# Swapping side chains on a minibinder for a MarR family regulator

The target is a DNA-binding transcriptional regulator of the MarR family, from Nitrosospira.

Target sequence: MLITVTTLSDALAAFKDFTGDGDVQIQTIQTFLKIALGGGATTNYEDIAKTAGVTQAAVSRNIKKLATGPKAQVGYGLITVELDPYDSRRRAIKLSARGHELIRFIEDRTMPKLRYYFIQELVVKPT

Starting binder: SAALDELLSNVFILFVKTVQALPDVKAGNPPPKADLESLLASVKDAKKKVQEFPPRSQKDKKELKEADMDSNIMIIMLERQIALQ

Every structure and outcome here is a computed prediction, not a lab measurement.

## Trial 1: F12N

The binder's F12, on helix 1, rested against target residues I103, I106, E107 and M111. The F12N variant was predicted to lose a great deal of affinity, and no reliable bound arrangement emerged. Asparagine is small and polar, so it probably could not cover the largely hydrophobic patch beneath the ring.

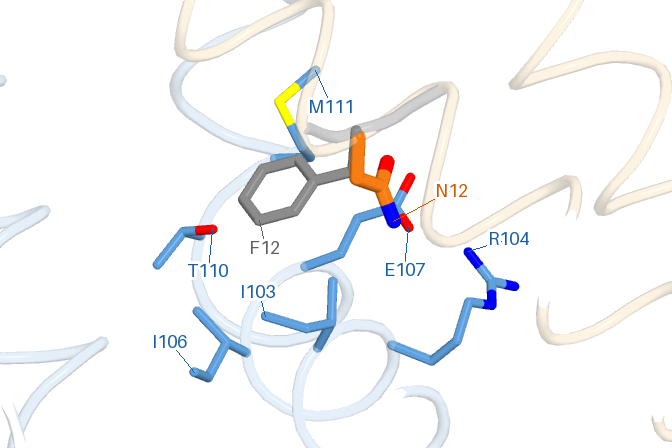
F12N laid onto the earlier design's pose near I103, I106, E107 and M111, with the old side chain gray, the new one orange and target residues blue. These views use one predicted model apiece and draw its polar contacts as dashes; the discussion ignores those that don't recur across predictions.

## Trial 2: I13Q

Next door, the binder's I13 touched the target's A36 and L37. Swapping it for glutamine severely impaired predicted binding and left the binder's placement uncertain. A polar amide is likely a poor partner for these nonpolar side chains, which cannot replace its hydrogen bonds to water.

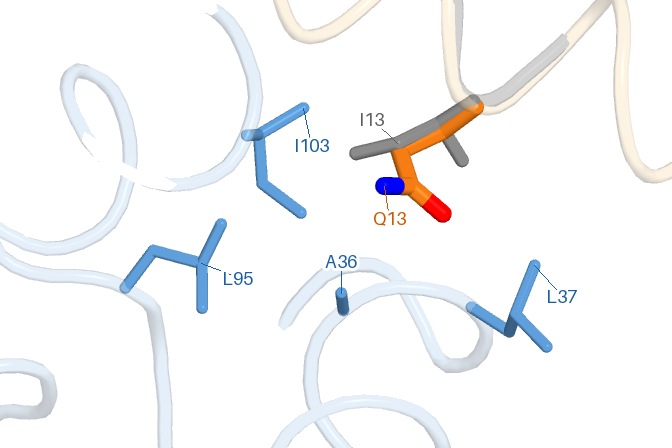
I13Q overlaid on the earlier pose, beside target A36, L37, L95 and I103.

## Trial 3: E6D and E63R

The binder's E6 leaned on target H100, while E63, on helix 3, formed a salt bridge with target R104. Introducing E6D and E63R brought a decline in predicted binding, with no dependable pose. Arginine facing R104 could turn attraction into repulsion, but the shorter side chain at position 6 may also have mattered.

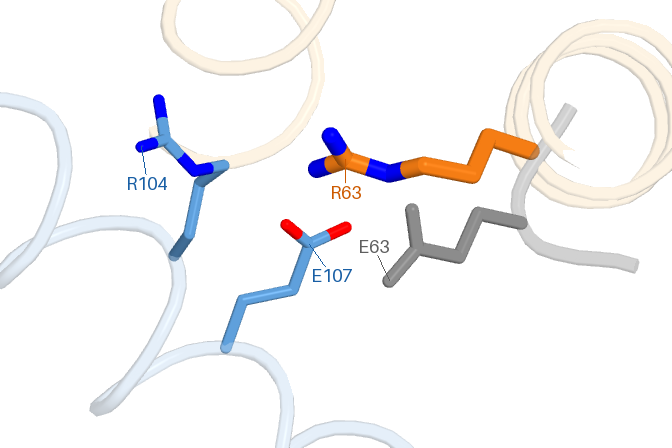
E63R with the target's R104 and E107.

## Trial 4: E63W

This swap changed only the binder's E63, the salt bridge partner of target R104. Relative to the running best, still the starting design, predicted affinity was neither raised nor lowered. Tryptophan only grazed R104, which suggests that the salt bridge was dispensable. The swap was not kept.

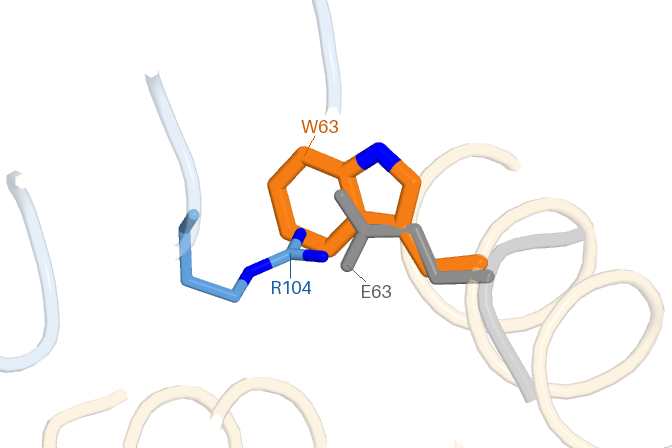
E63W beside target R104.

## Trial 5: L8M and F12Y

On helix 1, the binder's L8 lay against target R104, and F12 covered the patch around I103 and M111. Together, L8M and F12Y greatly hindered modelled binding, and no trustworthy pose remained. Tyrosine adds just a hydroxyl, but burying one without a partner can be costly. The methionine's share of the loss is unknown.

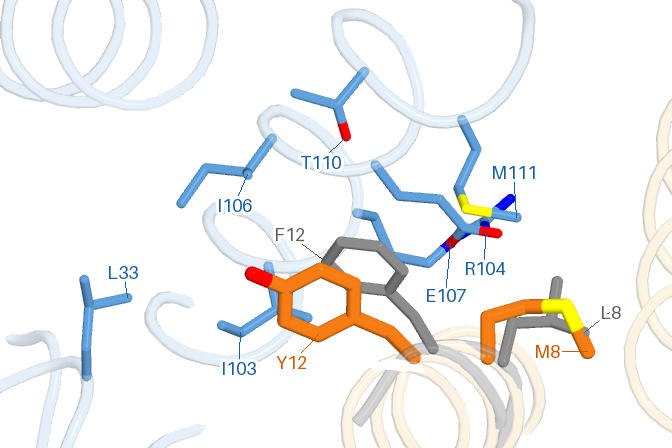
F12Y and L8M laid onto the earlier pose, with target I103, R104, I106, E107 and M111.

## Trial 6: D5T and I73L

The binder's D5 sat near target E101, putting like charges close together, and I73 on helix 3 touched target L122. With D5T and I73L, the computed verdict was a large gain.

T5 settled against target H100 and E101, and L73 met I119, although the binder's M77 lost touch with F118. Threonine plausibly relieved the repulsion, and leucine's different branching may have suited the hydrophobic surface better. Neither can take the credit alone. Both were carried forward in the new running best.

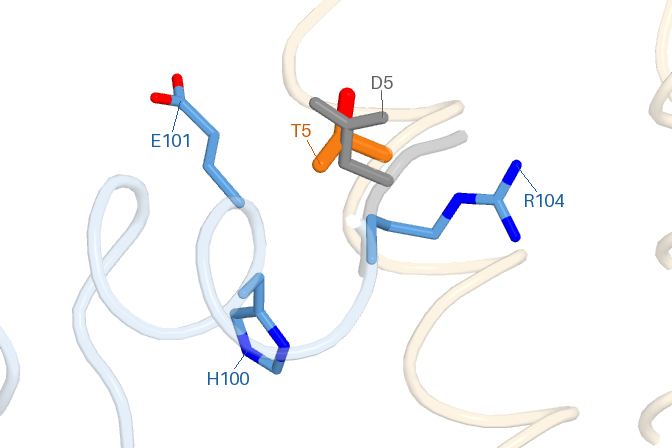
D5T with target H100, E101 and R104.

## Trial 7: I13H and R80A

In the running best, the binder's I13 only brushed target A36, L37, L95 and I103, while R80 hydrogen-bonded to the backbone of target L122. The I13H and R80A variant lost much of its predicted affinity and could not be placed with confidence. A polar ring at position 13 may have repeated glutamine's problem, and alanine cannot make arginine's hydrogen bond. Either could have contributed.

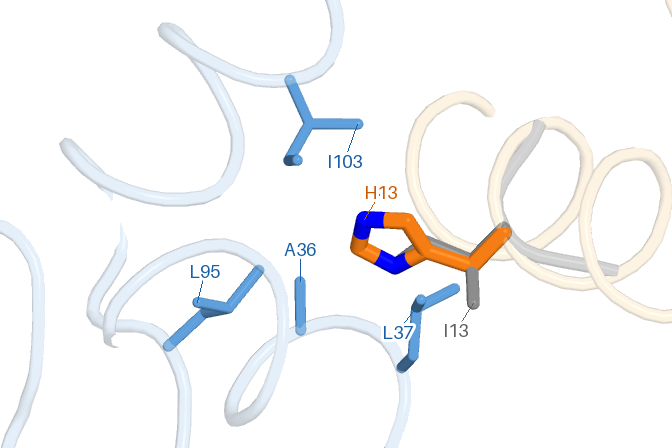
I13H overlaid on the earlier pose, near target A36, L37, L95 and I103.

## Trial 8: M77F

The binder's M77, on helix 3, now touched only target L122. Replacing it with phenylalanine improved predicted binding.

F77 reached both F118 and L122, and its broad, rigid ring probably covered them better than a flexible methionine. On helix 1, the binder's F12 picked up target I106 and L114 and I13 firmed up against I103, while V16 left L37 and V19 left F118. M77F joined the running best.

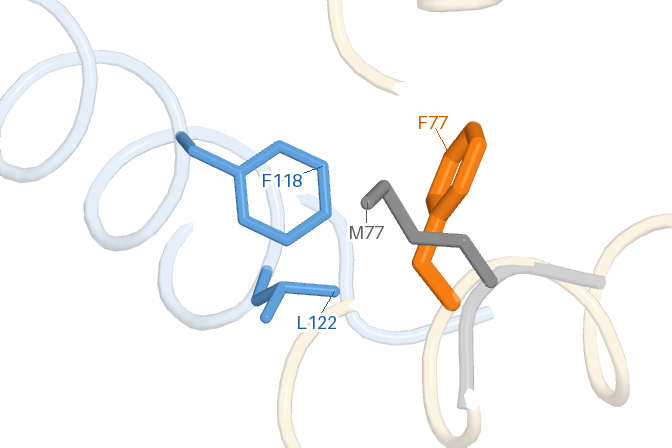
M77F with target F118 and L122.

## Trial 9: I13A and D70G

The binder's I13 nestled against target A36, L37 and I103. D70, on helix 3, touched target M111 and formed a salt bridge with R115. Introducing I13A and D70G produced a steep decline in predicted binding, and no convincing pose. Alanine likely left a hydrophobic gap, while glycine removed the charge and tends to loosen helices. The two effects cannot be separated here.

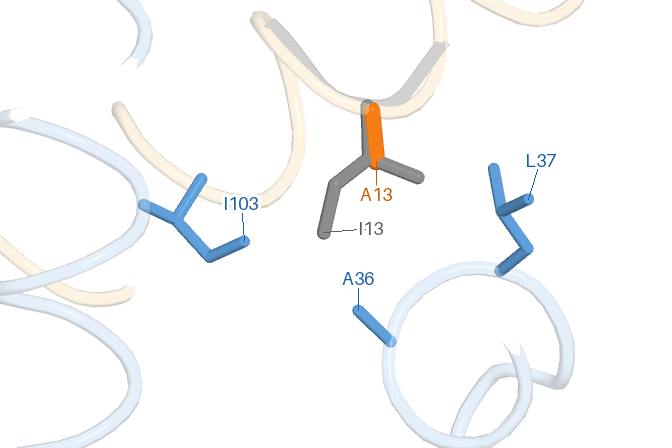
I13A laid onto the earlier pose, beside target A36, L37 and I103.

## Trial 10: E6W and E63T

The binder's E6 still rested on target H100, and E63 still paired with R104. With E6W and E63T, predicted affinity fell below that of the running best.

W6 stayed on H100, but T63 hardly reached R104. Elsewhere, the binder's V19 regained target F118, and D24 lost a salt bridge with target K125. Since E63W had been tolerated, suspicion leans toward position 6, though threonine is also a weak helix former. The contacts do not settle it.

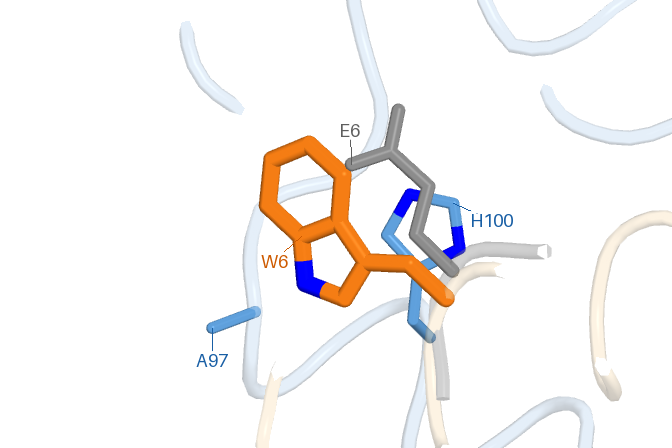
E6W near target A97 and H100.

## Trial 11: P23F

The binder's P23, on helix 1, had no lasting contact with the target. For this binder, P23F helped predicted binding.

F23 lay against target Y117, likely extending the interface with an aromatic pairing. Removing proline may also have eased the helix. The binder's K26 gained a salt bridge with target E121, and I76 met L122. Binder D24 lost both its salt bridge with K125 and its unfavorable closeness to E121. P23F was carried forward.

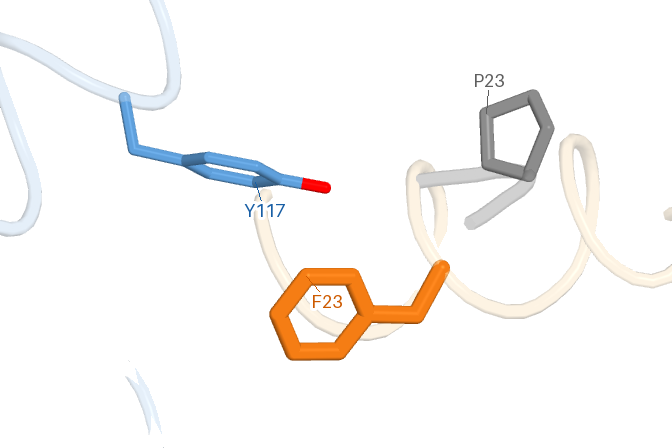
P23F beside target Y117.

## Trial 12: I13Y

Tyrosine replaced the binder's I13, which had been touching target A36, L37 and I103. The computed verdict was a heavy loss.

Y13 touched L37 and hydrogen-bonded to its backbone, but gave up A36 and I103. The binder's K17 lost its own hydrogen bond to that backbone, S9 came off R104, and F12 came off L114. The ring was probably too bulky for the site, so a new hydrogen bond came at the expense of the surrounding fit.

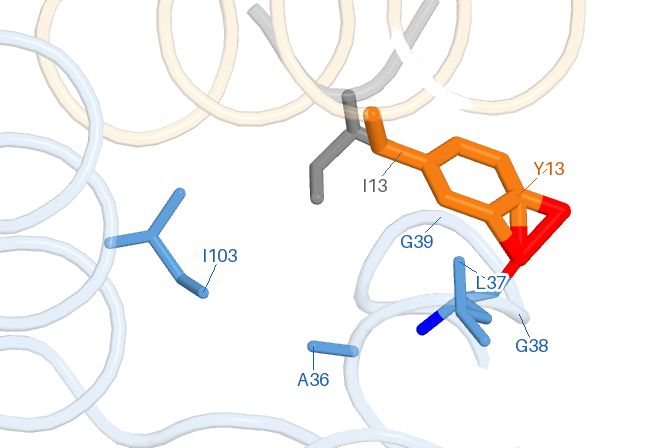
I13Y among target A36, L37, G38, G39 and I103.

## Trial 13: L84A

Near the end of helix 3, the binder's L84 just skimmed target T127, a loop residue. The L84A variant kept its predicted affinity. Alanine made no persistent contact, so this fringe of the interface apparently contributed little. The running best stayed as it was.

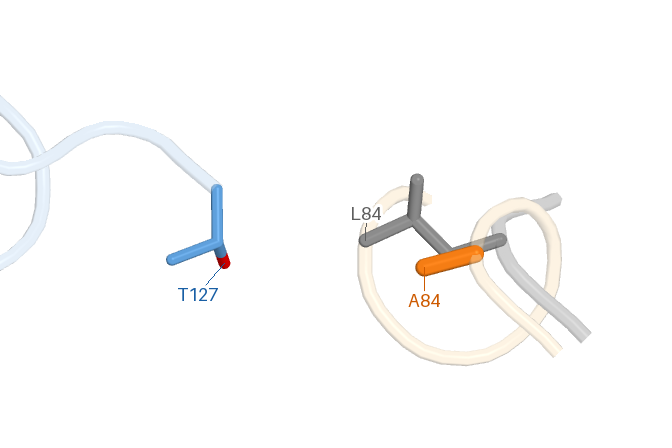
L84A with target T127.

## Trial 14: E6T and L22H

The binder's E6 touched target H100, and L22, farther along helix 1, sat against Y117, F118 and E121. Swapping in E6T and L22H impaired predicted binding.

T6 remained on H100. H22 kept F118 and E121 and added a hydrogen bond to E121, but lost Y117. The binder's F12 also left L114 and I76 left L122, while V19 returned to F118. Weaker hydrophobic packing may have outweighed the hydrogen bond, though E6T could share the blame.

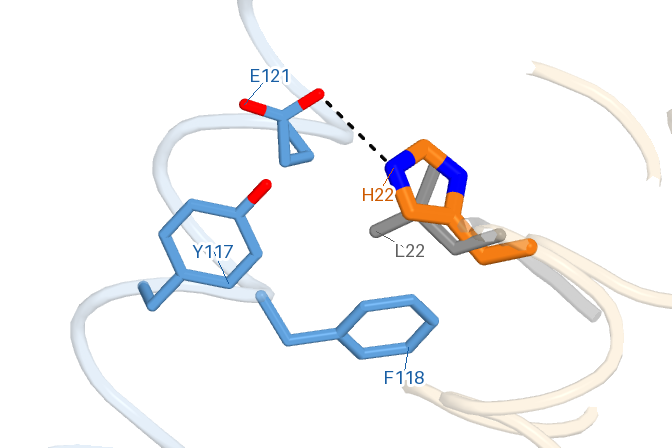
L22H with target Y117, F118 and E121.

## Trial 15: T18I

The binder's T18, on helix 1, rested on target F118. Introducing isoleucine brought no real shift in predicted binding. I18 touched the same ring, while the binder's F12 slipped off L114. With no new partner, the extra hydrophobicity seems to have bought little, and the swap was left behind.

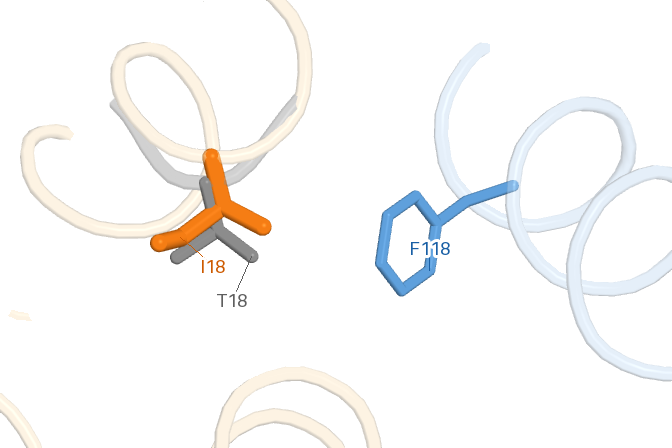
T18I beside target F118.

## Trial 16: T5D and F23P

These swaps restored two of the binder's starting residues, replacing T5, which touched target H100 and E101, and F23, which touched Y117. Relative to the running best, predicted affinity was lowered.

P23 again had no stable partner, and the binder's K26 lost its salt bridge with E121. This time D5 formed a salt bridge with target R104, so aspartate is not necessarily repelled here. Losing the ring at position 23 could explain the drop, leaving the role of position 5 unresolved.

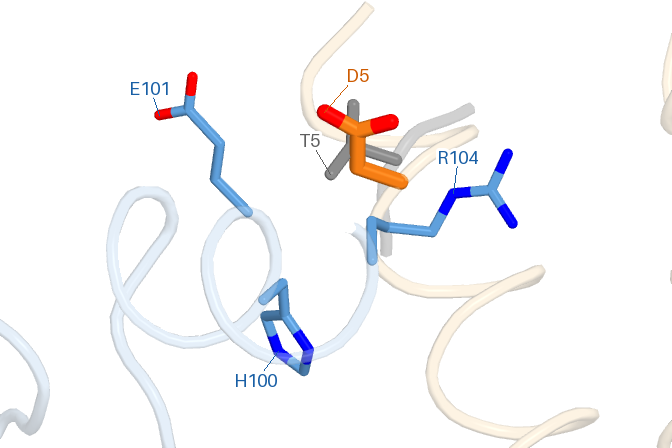
T5D near target H100, E101 and R104.

## Trial 17: F12W and L73K

The binder's F12 spanned target I103, I106, E107, M111 and L114, and L73 lay against F118 and I119. Together, F12W and L73K sharply hindered predicted binding.

W12 lost I106 and L114, and K73 touched V123 instead of leucine's partners. The binder's I13 came off I103 and R80 lost its hydrogen bond to L122, though V19 met F118. Tryptophan may have been too large to seat fully, and charged lysine is a poor match for a hydrophobic surface. Either or both could be responsible.

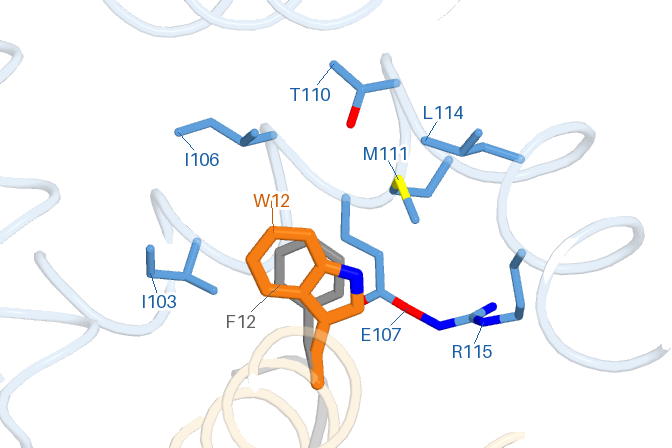
F12W with target I103, I106, E107, M111 and L114.

## The final design

The best design came from trial 11 and carried D5T, P23F, I73L and M77F. It had a confidently modelled interface and was predicted to bind far better than the start.

Final binder: SAALTELLSNVFILFVKTVQALFDVKAGNPPPKADLESLLASVKDAKKKVQEFPPRSQKDKKELKEADMDSNLMIIFLERQIALQ

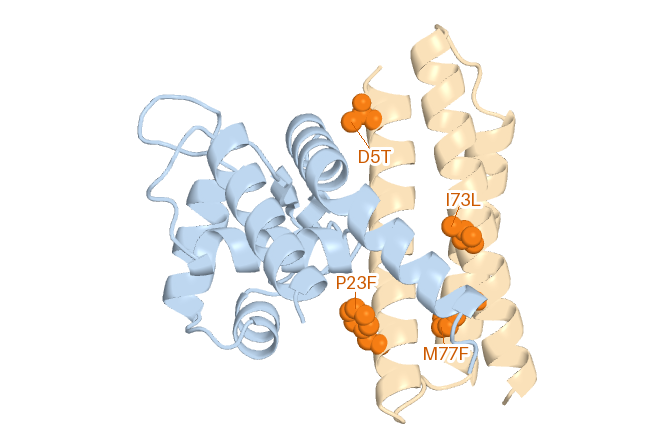
The whole final complex, with the target pale blue, the binder pale orange and side chains that differ from the start as orange spheres.

## What this target wants from a binder

The predictions favor well-fitted hydrophobic side chains at the heart of helix 1: phenylalanine at binder position 12, over target I103, I106, M111 and L114, and isoleucine at 13, against A36, L37 and I103. Every variant that altered either fared far worse, although several included a second swap.

They also favor covering the target's surface from Y117 to L122. Phenylalanines at binder positions 23 and 77 each improved predicted binding as single swaps, with F15, L22, L73 and I76 packing in the same region. L73 and the uncharged T5 were favored as a pair.

Among polar contacts, the final model retained hydrogen bonds from binder S9 to target H100, and from K17 and R80 to the backbones of L37 and L122. Salt bridges linked binder K26 to E121, and E66 and D70 to R115, though none of these residues was changed alone. Binder positions 18, 63 and 84 each tolerated a swap without a predicted gain.

The predictions argue against polar or oversized residues at 12 and 13. More tentatively, they discourage replacing E6, shrinking I13, putting a charge at 73, or trading hydrophobic packing at 22 for a hydrogen bond.